Designing a minibinder for an SCP2 domain-containing protein

A histidine, with a helix to itself and its leucine neighbours, marks one edge of the site on this SCP2 domain-containing protein from Rossellomorea. Its ring can both pack against side chains and form hydrogen bonds. Every statement about binding here comes from a computed assessment of the interface, and the structures too are predictions rather than measurements.

Target sequence: MINHLETLIEQCRSKYHLQLLFPSNPFILDFQCEDQRYTISLSNKECKIVEDPMAHDPQFVIQGNEDMIACLLEGEELLSRMVENNQLDIKGGYRQLLFIESVLWLTRPVVKETVEI

Starting binder: NEEEVEELIEEILEALEELIEILEELGEEDDEDWIESLEYAKEEFPKQESLTPEELRENLRILRRWVREYRRYRRRRRQ

Structure prediction before any mutation:
Amino acid sequence: MINHLETLIEQCRSKYHLQLLFPSNPFILDFQCEDQRYTISLSNKECKIVEDPMAHDPQFVIQGNEDMIACLLEGEELLSRMVENNQLDIKGGYRQLLFIESVLWLTRPVVKETVEI
Amino acid sequence: NEEEVEELIEEILEALEELIEILEELGEEDDEDWIESLEYAKEEFPKQESLTPEELRENLRILRRWVREYRRYRRRRRQ
């Protein structure tokens, strides 16, 4: 889990063209896996893993087992598709979903030539 | 090439403008920070000297998807 999140943060930091589209106020995202909770902070100034998740209220929550969250973070499937297929649960709004799905897709380790638009 | 980059940036700016217009029309309070962020992006993309056409195409693909989904959302609100 943590290694996938470290990779995601490194990709966000290295892909400046993506970071230009991030919000100015930090977007707080939770991943909830069994008894574990991992929180990340994304903004156009800073991307990081949050050390004290209890200090922040998340704007978006992704809940699922470790295999499903790994599948998501590896870019094997879109977040919205995994939610439709009951592979993950989410809490948050539509615009937040669209933003996070775009971020996860752009930072995926597997590059696909075609994307539905 | 330099001409391709300029064209991609112009398309990115057009998409950003449309997103801002849709958010302003909807007038929802939670979107004020988002509008500010999109305005910042509009200022910064023309300044970028090191972005490649591939990177700009990734930006444009995402922005065009955002425009399409925002239009769908606006359409539901108008009904």
């Amino acid at each position: 889990m943590i290694n996938h999140l470290e990779t995601l943060i490194e990709q966000c930091r290295s892909k400046y063209h993506l970071q230009l589209l991030f919000p100015s106020n930090p977007f707080i995202l939770d991943f909830q896996c069994e008894d574990q909770r991992y929180t990340i902070s994304l903004s156009n100034k800073e991307c990081k893993i949050v050390e004290d998740p209890m200090a922040h209220d998340p704007q978006f929550v992704i809940q699922g087992n470790e295999d499903m969250i790994a599948c998501l973070l590896e870019g094997e499937e879109l977040l919205s598709r995994m939610v439709e297929n009951n592979q993950l649960d989410i809490k948050g709004g539509y615009r937040q979903l669209l933003f996070i799905e775009s971020v996860l897709w752009l930072t995926r380790p597997v590059v696909k030539e075609t994307v539905e638009i | 090439n330099e001409e391709e980059v300029e064209e991609l940036i112009e398309e990115i700016l057009e998409a950003l403008e449309e997103l801002i217009e849709i958010l302003e029309e909807l007038g929802e309070e939670d979107d004020e920070d988002w509008i500010e962020s999109l305005e910042y992006a509009k200022e910064e993309f023309p300044k970028q000297e090191s972005l490649t056409p591939e990177e700009l195409r990734e930006n444009l693909r995402i922005l065009r998807r955002w425009v399409r989904e925002y239009r769908r959302y606006r359409r539901r609100r108008r009904q």

The binder has 79 residues in three helices. Its second helix runs past the target's L20, L21 and the P23 to N25 loop, while its third reaches from the target's H17 across L106, S102 and L98 to R95. Each round makes replacements in the parent, the best binder so far, and is judged against it.

What does Q48H+E55A do? The pair is predicted to impair binding. In the loop before the binder's third helix, H48 keeps the glutamine's contact with target L20 and adds target Y16. On that helix, A55 still meets target H17. The contacts offer no clear reason for the decline, and neither replacement can be blamed alone.

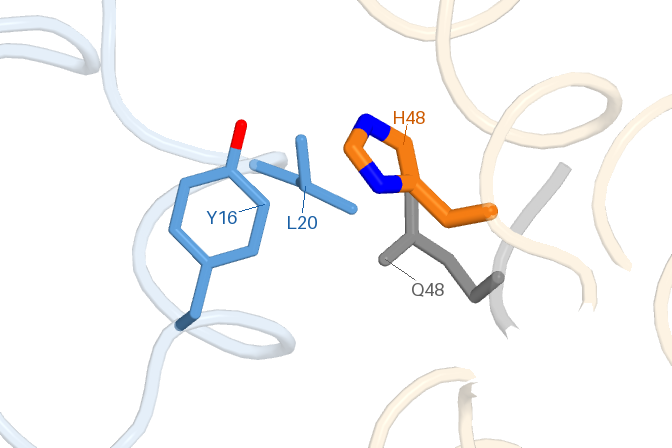
Q48H beside target Y16 and L20, with the old side chain gray, the new one orange and the target's residues blue. In every panel, a dashed line is a polar contact in that particular model; only those that persist from model to model count as bonds in the text.

What about L51A, in the same loop? Predicted binding is weaker. Alanine touches target H17 as leucine does, but probably covers less of the ring. Farther away, binder W34 loses target F99, binder S37 loses target P23, and binder D33 shifts its hydrogen bonding from target N25 to S24.

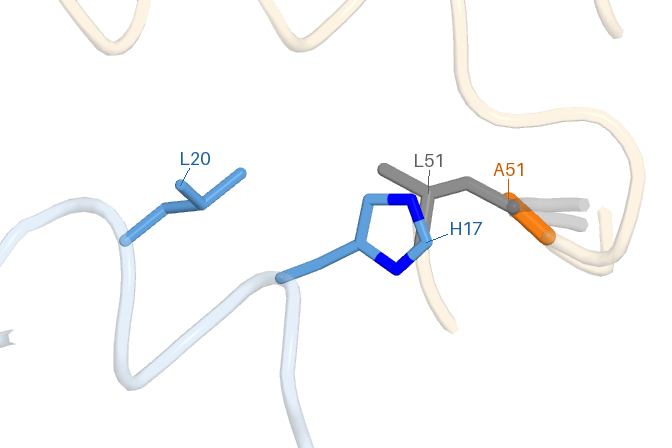
L51A with target H17 and L20.

How does F45M fare in the second helix? The calculation sees little difference. Phenylalanine lies against both L20 and L21 of the target, whereas methionine reaches only L20. Binder N59 now meets target L21 and binder E58 meets target L18, which may compensate. The parent is kept.

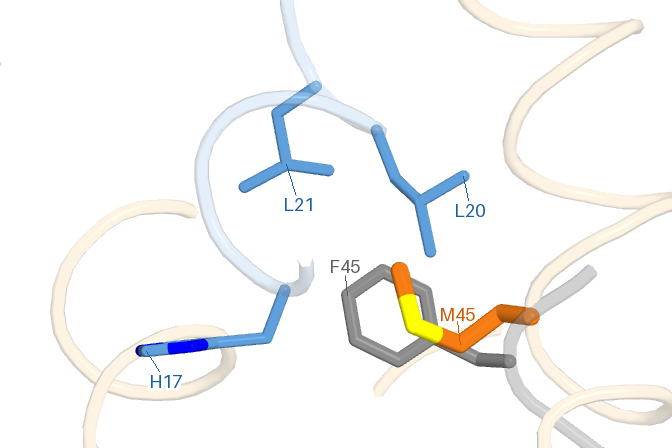
F45M with target H17, L20 and L21.

What comes of E55A+E58Q in the third helix? This combination is expected to hurt. Binder A55 stays against target H17, and Q58 preserves the hydrogen bond to it but loses the glutamate's contact with target L106. That loss could matter, as could removing negative charge near the histidine.

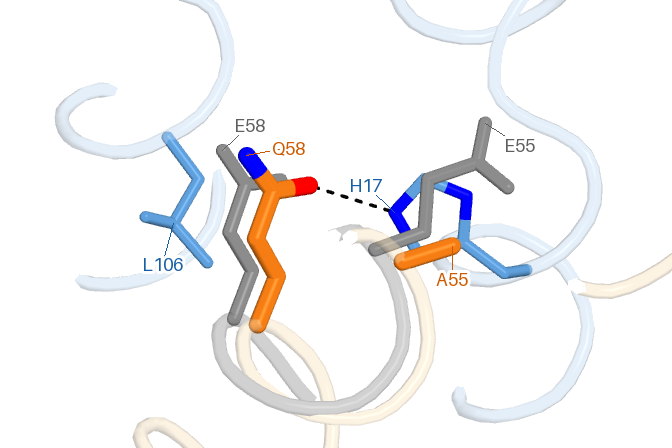
E55A+E58Q with target H17 and L106.

How does the binder respond to L16A+Y40F? The calculation disfavors it. Binder L16, in the first helix, only grazes target L21, and alanine has no lasting target contact. In the second helix, F40 rests on target N44 as the tyrosine does, and binder N59 gains target L21. The smaller residue may loosen the binder's own core, but its effect cannot be separated from the loss of the hydroxyl.

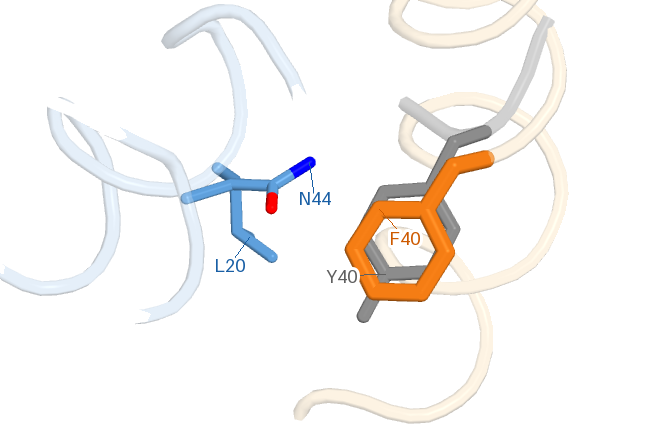
Y40F with target L20 and N44.

What happens with L51Q? It is predicted to impair binding. Glutamine stays against target H17 and even hydrogen-bonds to it, and binder D33 gains hydrogen bonds around target S24. However, binder Q48 loses target L20 and binder S37 loses target P23. Together with L51A, this suggests that the position needs leucine's nonpolar bulk.

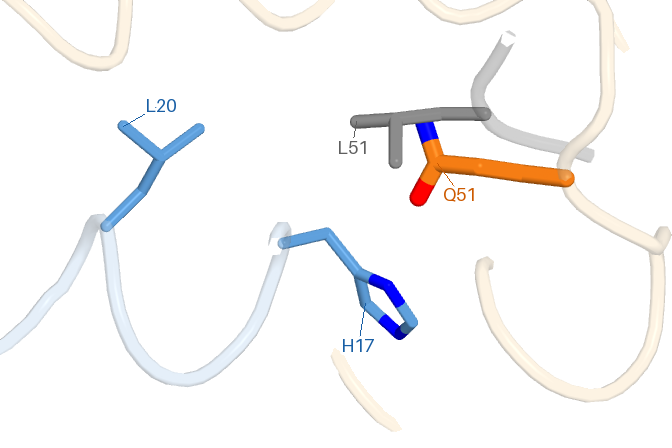
L51Q with target H17 and L20.

Where does D33M+E55A leave the design? Predicted binding is about the same, so the parent stays. In the second helix, M33 trades the aspartate's hydrogen bond to target N25 for packing against P23 and N25. Binder W34 gains target F27 and Q96, while A55 remains on target H17. Both replacements may be neutral, or their effects may cancel.

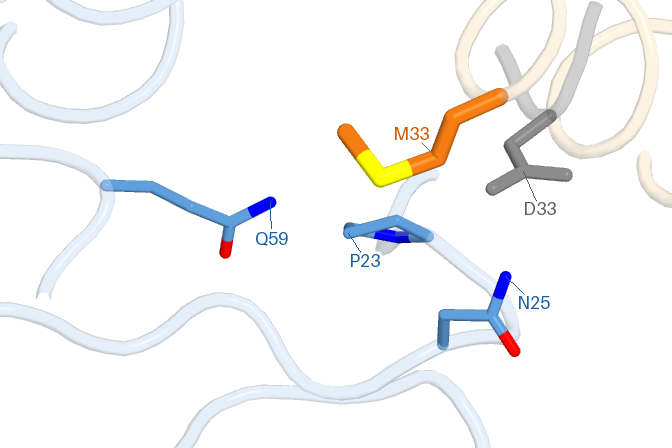
D33M with target P23 and N25.

What is the effect of R65V in the third helix? It is expected neither to help nor to hurt. Arginine lies along target L98 and forms a salt bridge with target E101. Valine gives up both and meets I117, the target's terminal residue, while binder N59 gains target L21. The salt bridge appears dispensable.

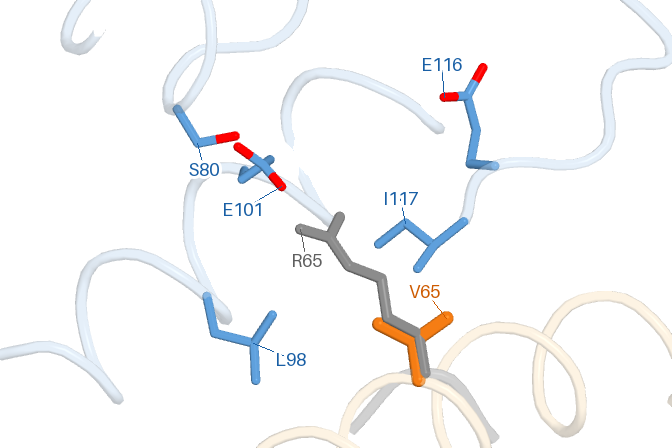
R65V with target L98, E101, E116 and I117.

And R65I, at the same position? The prediction again hardly moves. Isoleucine cannot pair with target E101 and only brushes target L98. An exposed salt bridge competes with water, which may explain why losing it costs so little. Neither branched residue is carried forward.

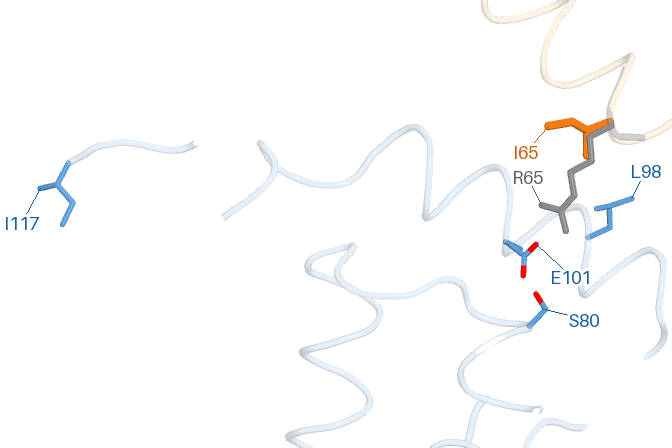
R65I with target L98, E101 and I117.

What does S37N do in the second helix? Predicted binding is essentially unchanged. Asparagine keeps the contact with target P23 but drops the serine's hydrogen bonds to the side chain and backbone of target S24. Binder D33 also loses target N25, and binder W34 loses target P23. The polar contacts along this loop seem to contribute little, and the parent stands.

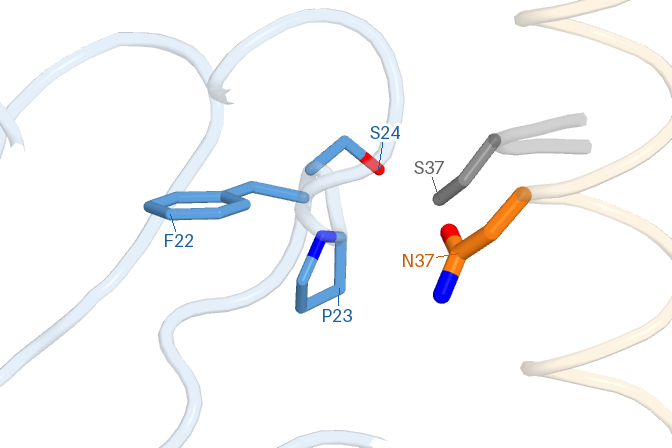
S37N with target F22, P23 and S24.

How does R61I fare in the third helix? It is predicted to improve binding. The arginine has no persistent target contact, whereas isoleucine settles against target I117, and binder N59 gains target L21. A compact nonpolar side chain probably shelters the target's tail better than a mobile, charged one. This design becomes the parent.

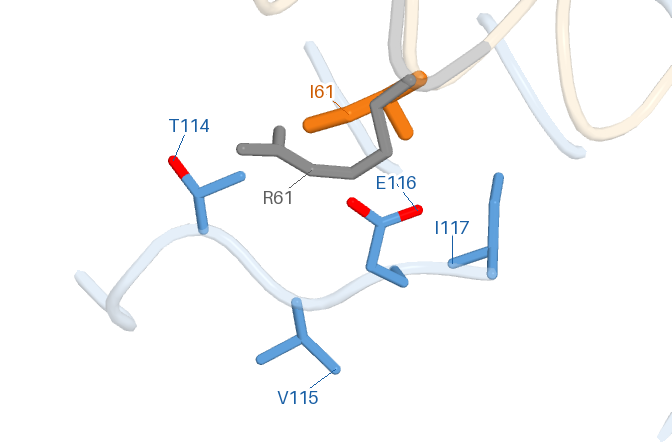
R61I with target T114, V115, E116 and I117.

What follows from E55A+I62M? Predicted binding is weaker than for the new parent. Binder I62 sits mid-interface against target L21, S102 and L106, and methionine keeps these while adding V103. Binder A55 still touches target H17, binder E58 gains target L106, and binder L23 loses target R95. These changes do not clearly explain the result. Most pairs containing E55A fare worse, but it is never tested alone.

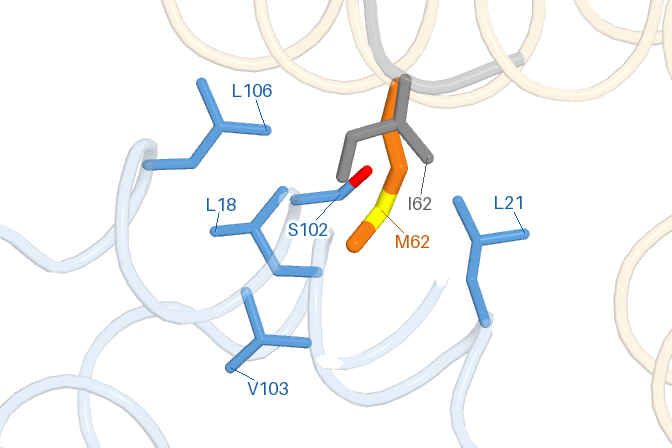
I62M with target L18, L21, S102, V103 and L106.

What about W66F, one turn along the helix? It is disfavored by the calculation. Tryptophan packs against target F99 and hydrogen-bonds to target S102. Phenylalanine contacts L98 and F99 but has no ring NH to offer the serine. Binder L23 and D31 also lose their packing on target R95. The larger ring and its hydrogen bond plausibly help seat the binder.

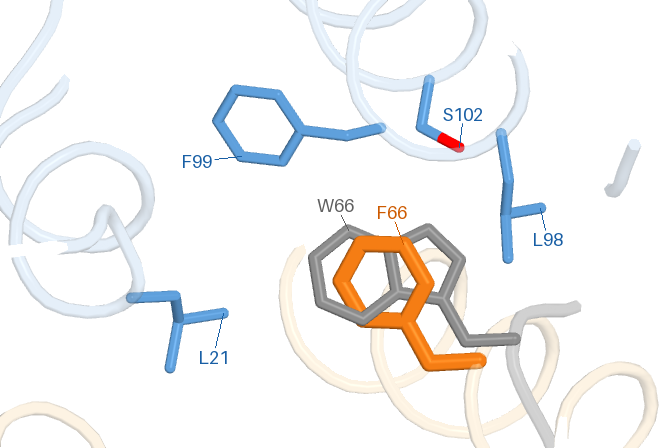
W66F with target L21, L98, F99 and S102.

How does E55N compare with the parent? The two come out about level, and the replacement is not kept. Asparagine lies against target H17 just as glutamate does, so a negative charge does not seem necessary here.

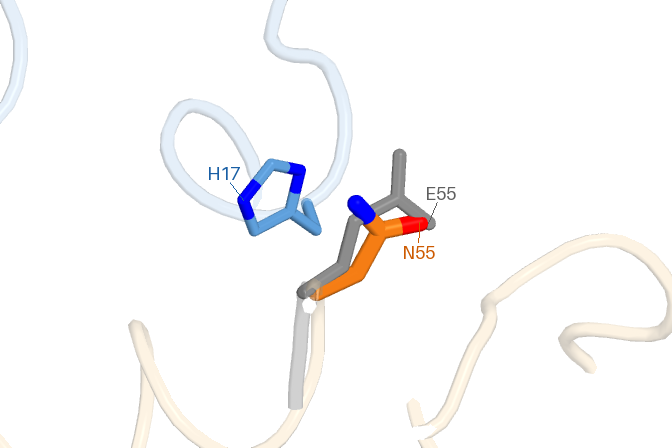
E55N with target H17.

What does A41M bring to the second helix? No appreciable change is predicted. Alanine makes only glancing contact with target L20 and L21, while methionine packs against L21. There seems to be room for the longer side chain but little reward, so the parent keeps alanine.

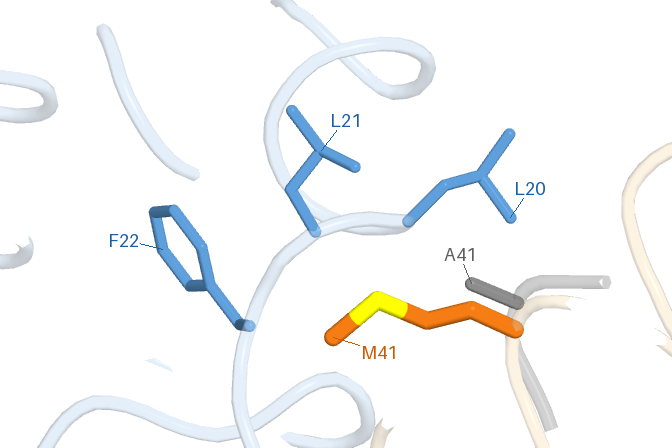
A41M with target L20, L21 and F22.

What happens with R65S? The calculation is indifferent to it. In this parent, the arginine pairs with target E101 and touches target I117, whereas serine holds no lasting target contact. As with valine and isoleucine, giving up the arginine appears to cost little, and the parent is unchanged.

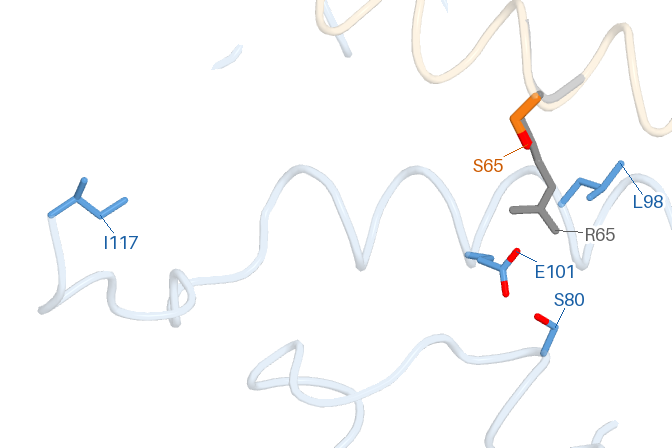
R65S with target L98, E101 and I117.

What does I62M+R65H do? The pair is expected to help, and it is carried forward. Binder M62 keeps target L21, S102 and L106 and adds F99. Binder H65 replaces the salt bridge to target E101 with a hydrogen bond and packs against target L98 and I117. Binder I61 gains target E116, and binder W66 gains a hydrogen bond to the backbone of target L98. The two may fill this region better together, but neither earns separate credit, and I62M fares worse when paired with E55A.

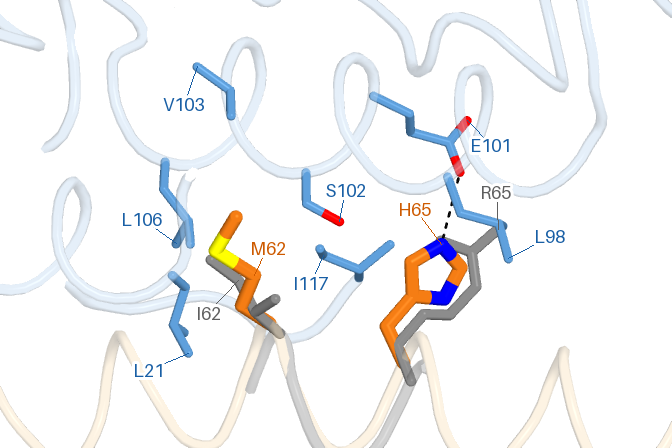
I62M+R65H with target L21, L98, E101, S102, L106 and I117.

The best design overall is R61I+I62M+R65H. Its predicted binding is stronger than that of the starting binder, and its interface is modelled with confidence.

Final binder: NEEEVEELIEEILEALEELIEILEELGEEDDEDWIESLEYAKEEFPKQESLTPEELRENLIMLRHWVREYRRYRRRRRQ

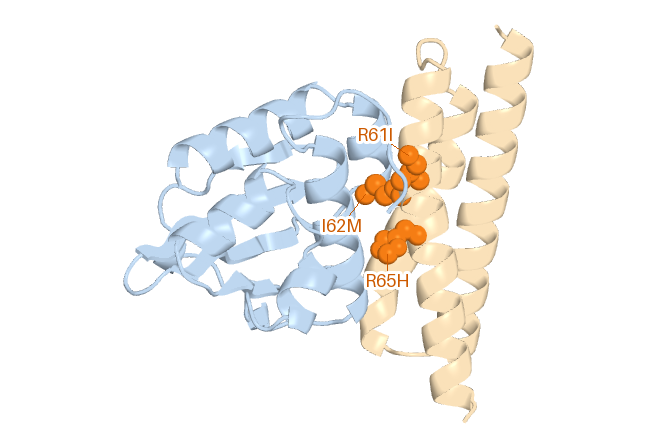
The whole final complex, with the target pale blue, the binder pale orange and the side chains that differ from the start as orange spheres.

What, then, does this target want from a binder? The predictions favor nonpolar packing along the third helix, supported by well-placed hydrogen bonds. They favor isoleucine at binder position 61 against the target's tail, and tryptophan at 66 on target F99, with its NH available to S102. Methionine at 62 and histidine at 65 are favored as a pair, spanning the target's L21, L98, F99 and L106 while hydrogen-bonding to E101. Beside target H17, the calculation prefers leucine at binder position 51.

At the other end of the site, binder E28 and D31 form salt bridges with target R95, and binder W34, E69 and Y70 pack around the same target helix, although no round tests these residues. Binder positions 37, 41 and 45 tolerate the alternatives tried, as do 55 with asparagine and 65 with valine, isoleucine or serine, all without predicted gain.

The predictions argue against alanine or glutamine at 51 and phenylalanine at 66. They also disfavor L16A+Y40F and the pairing of E55A with Q48H, E58Q or I62M, without showing which partner is responsible. An extra contact or hydrogen bond is not enough by itself to strengthen predicted binding.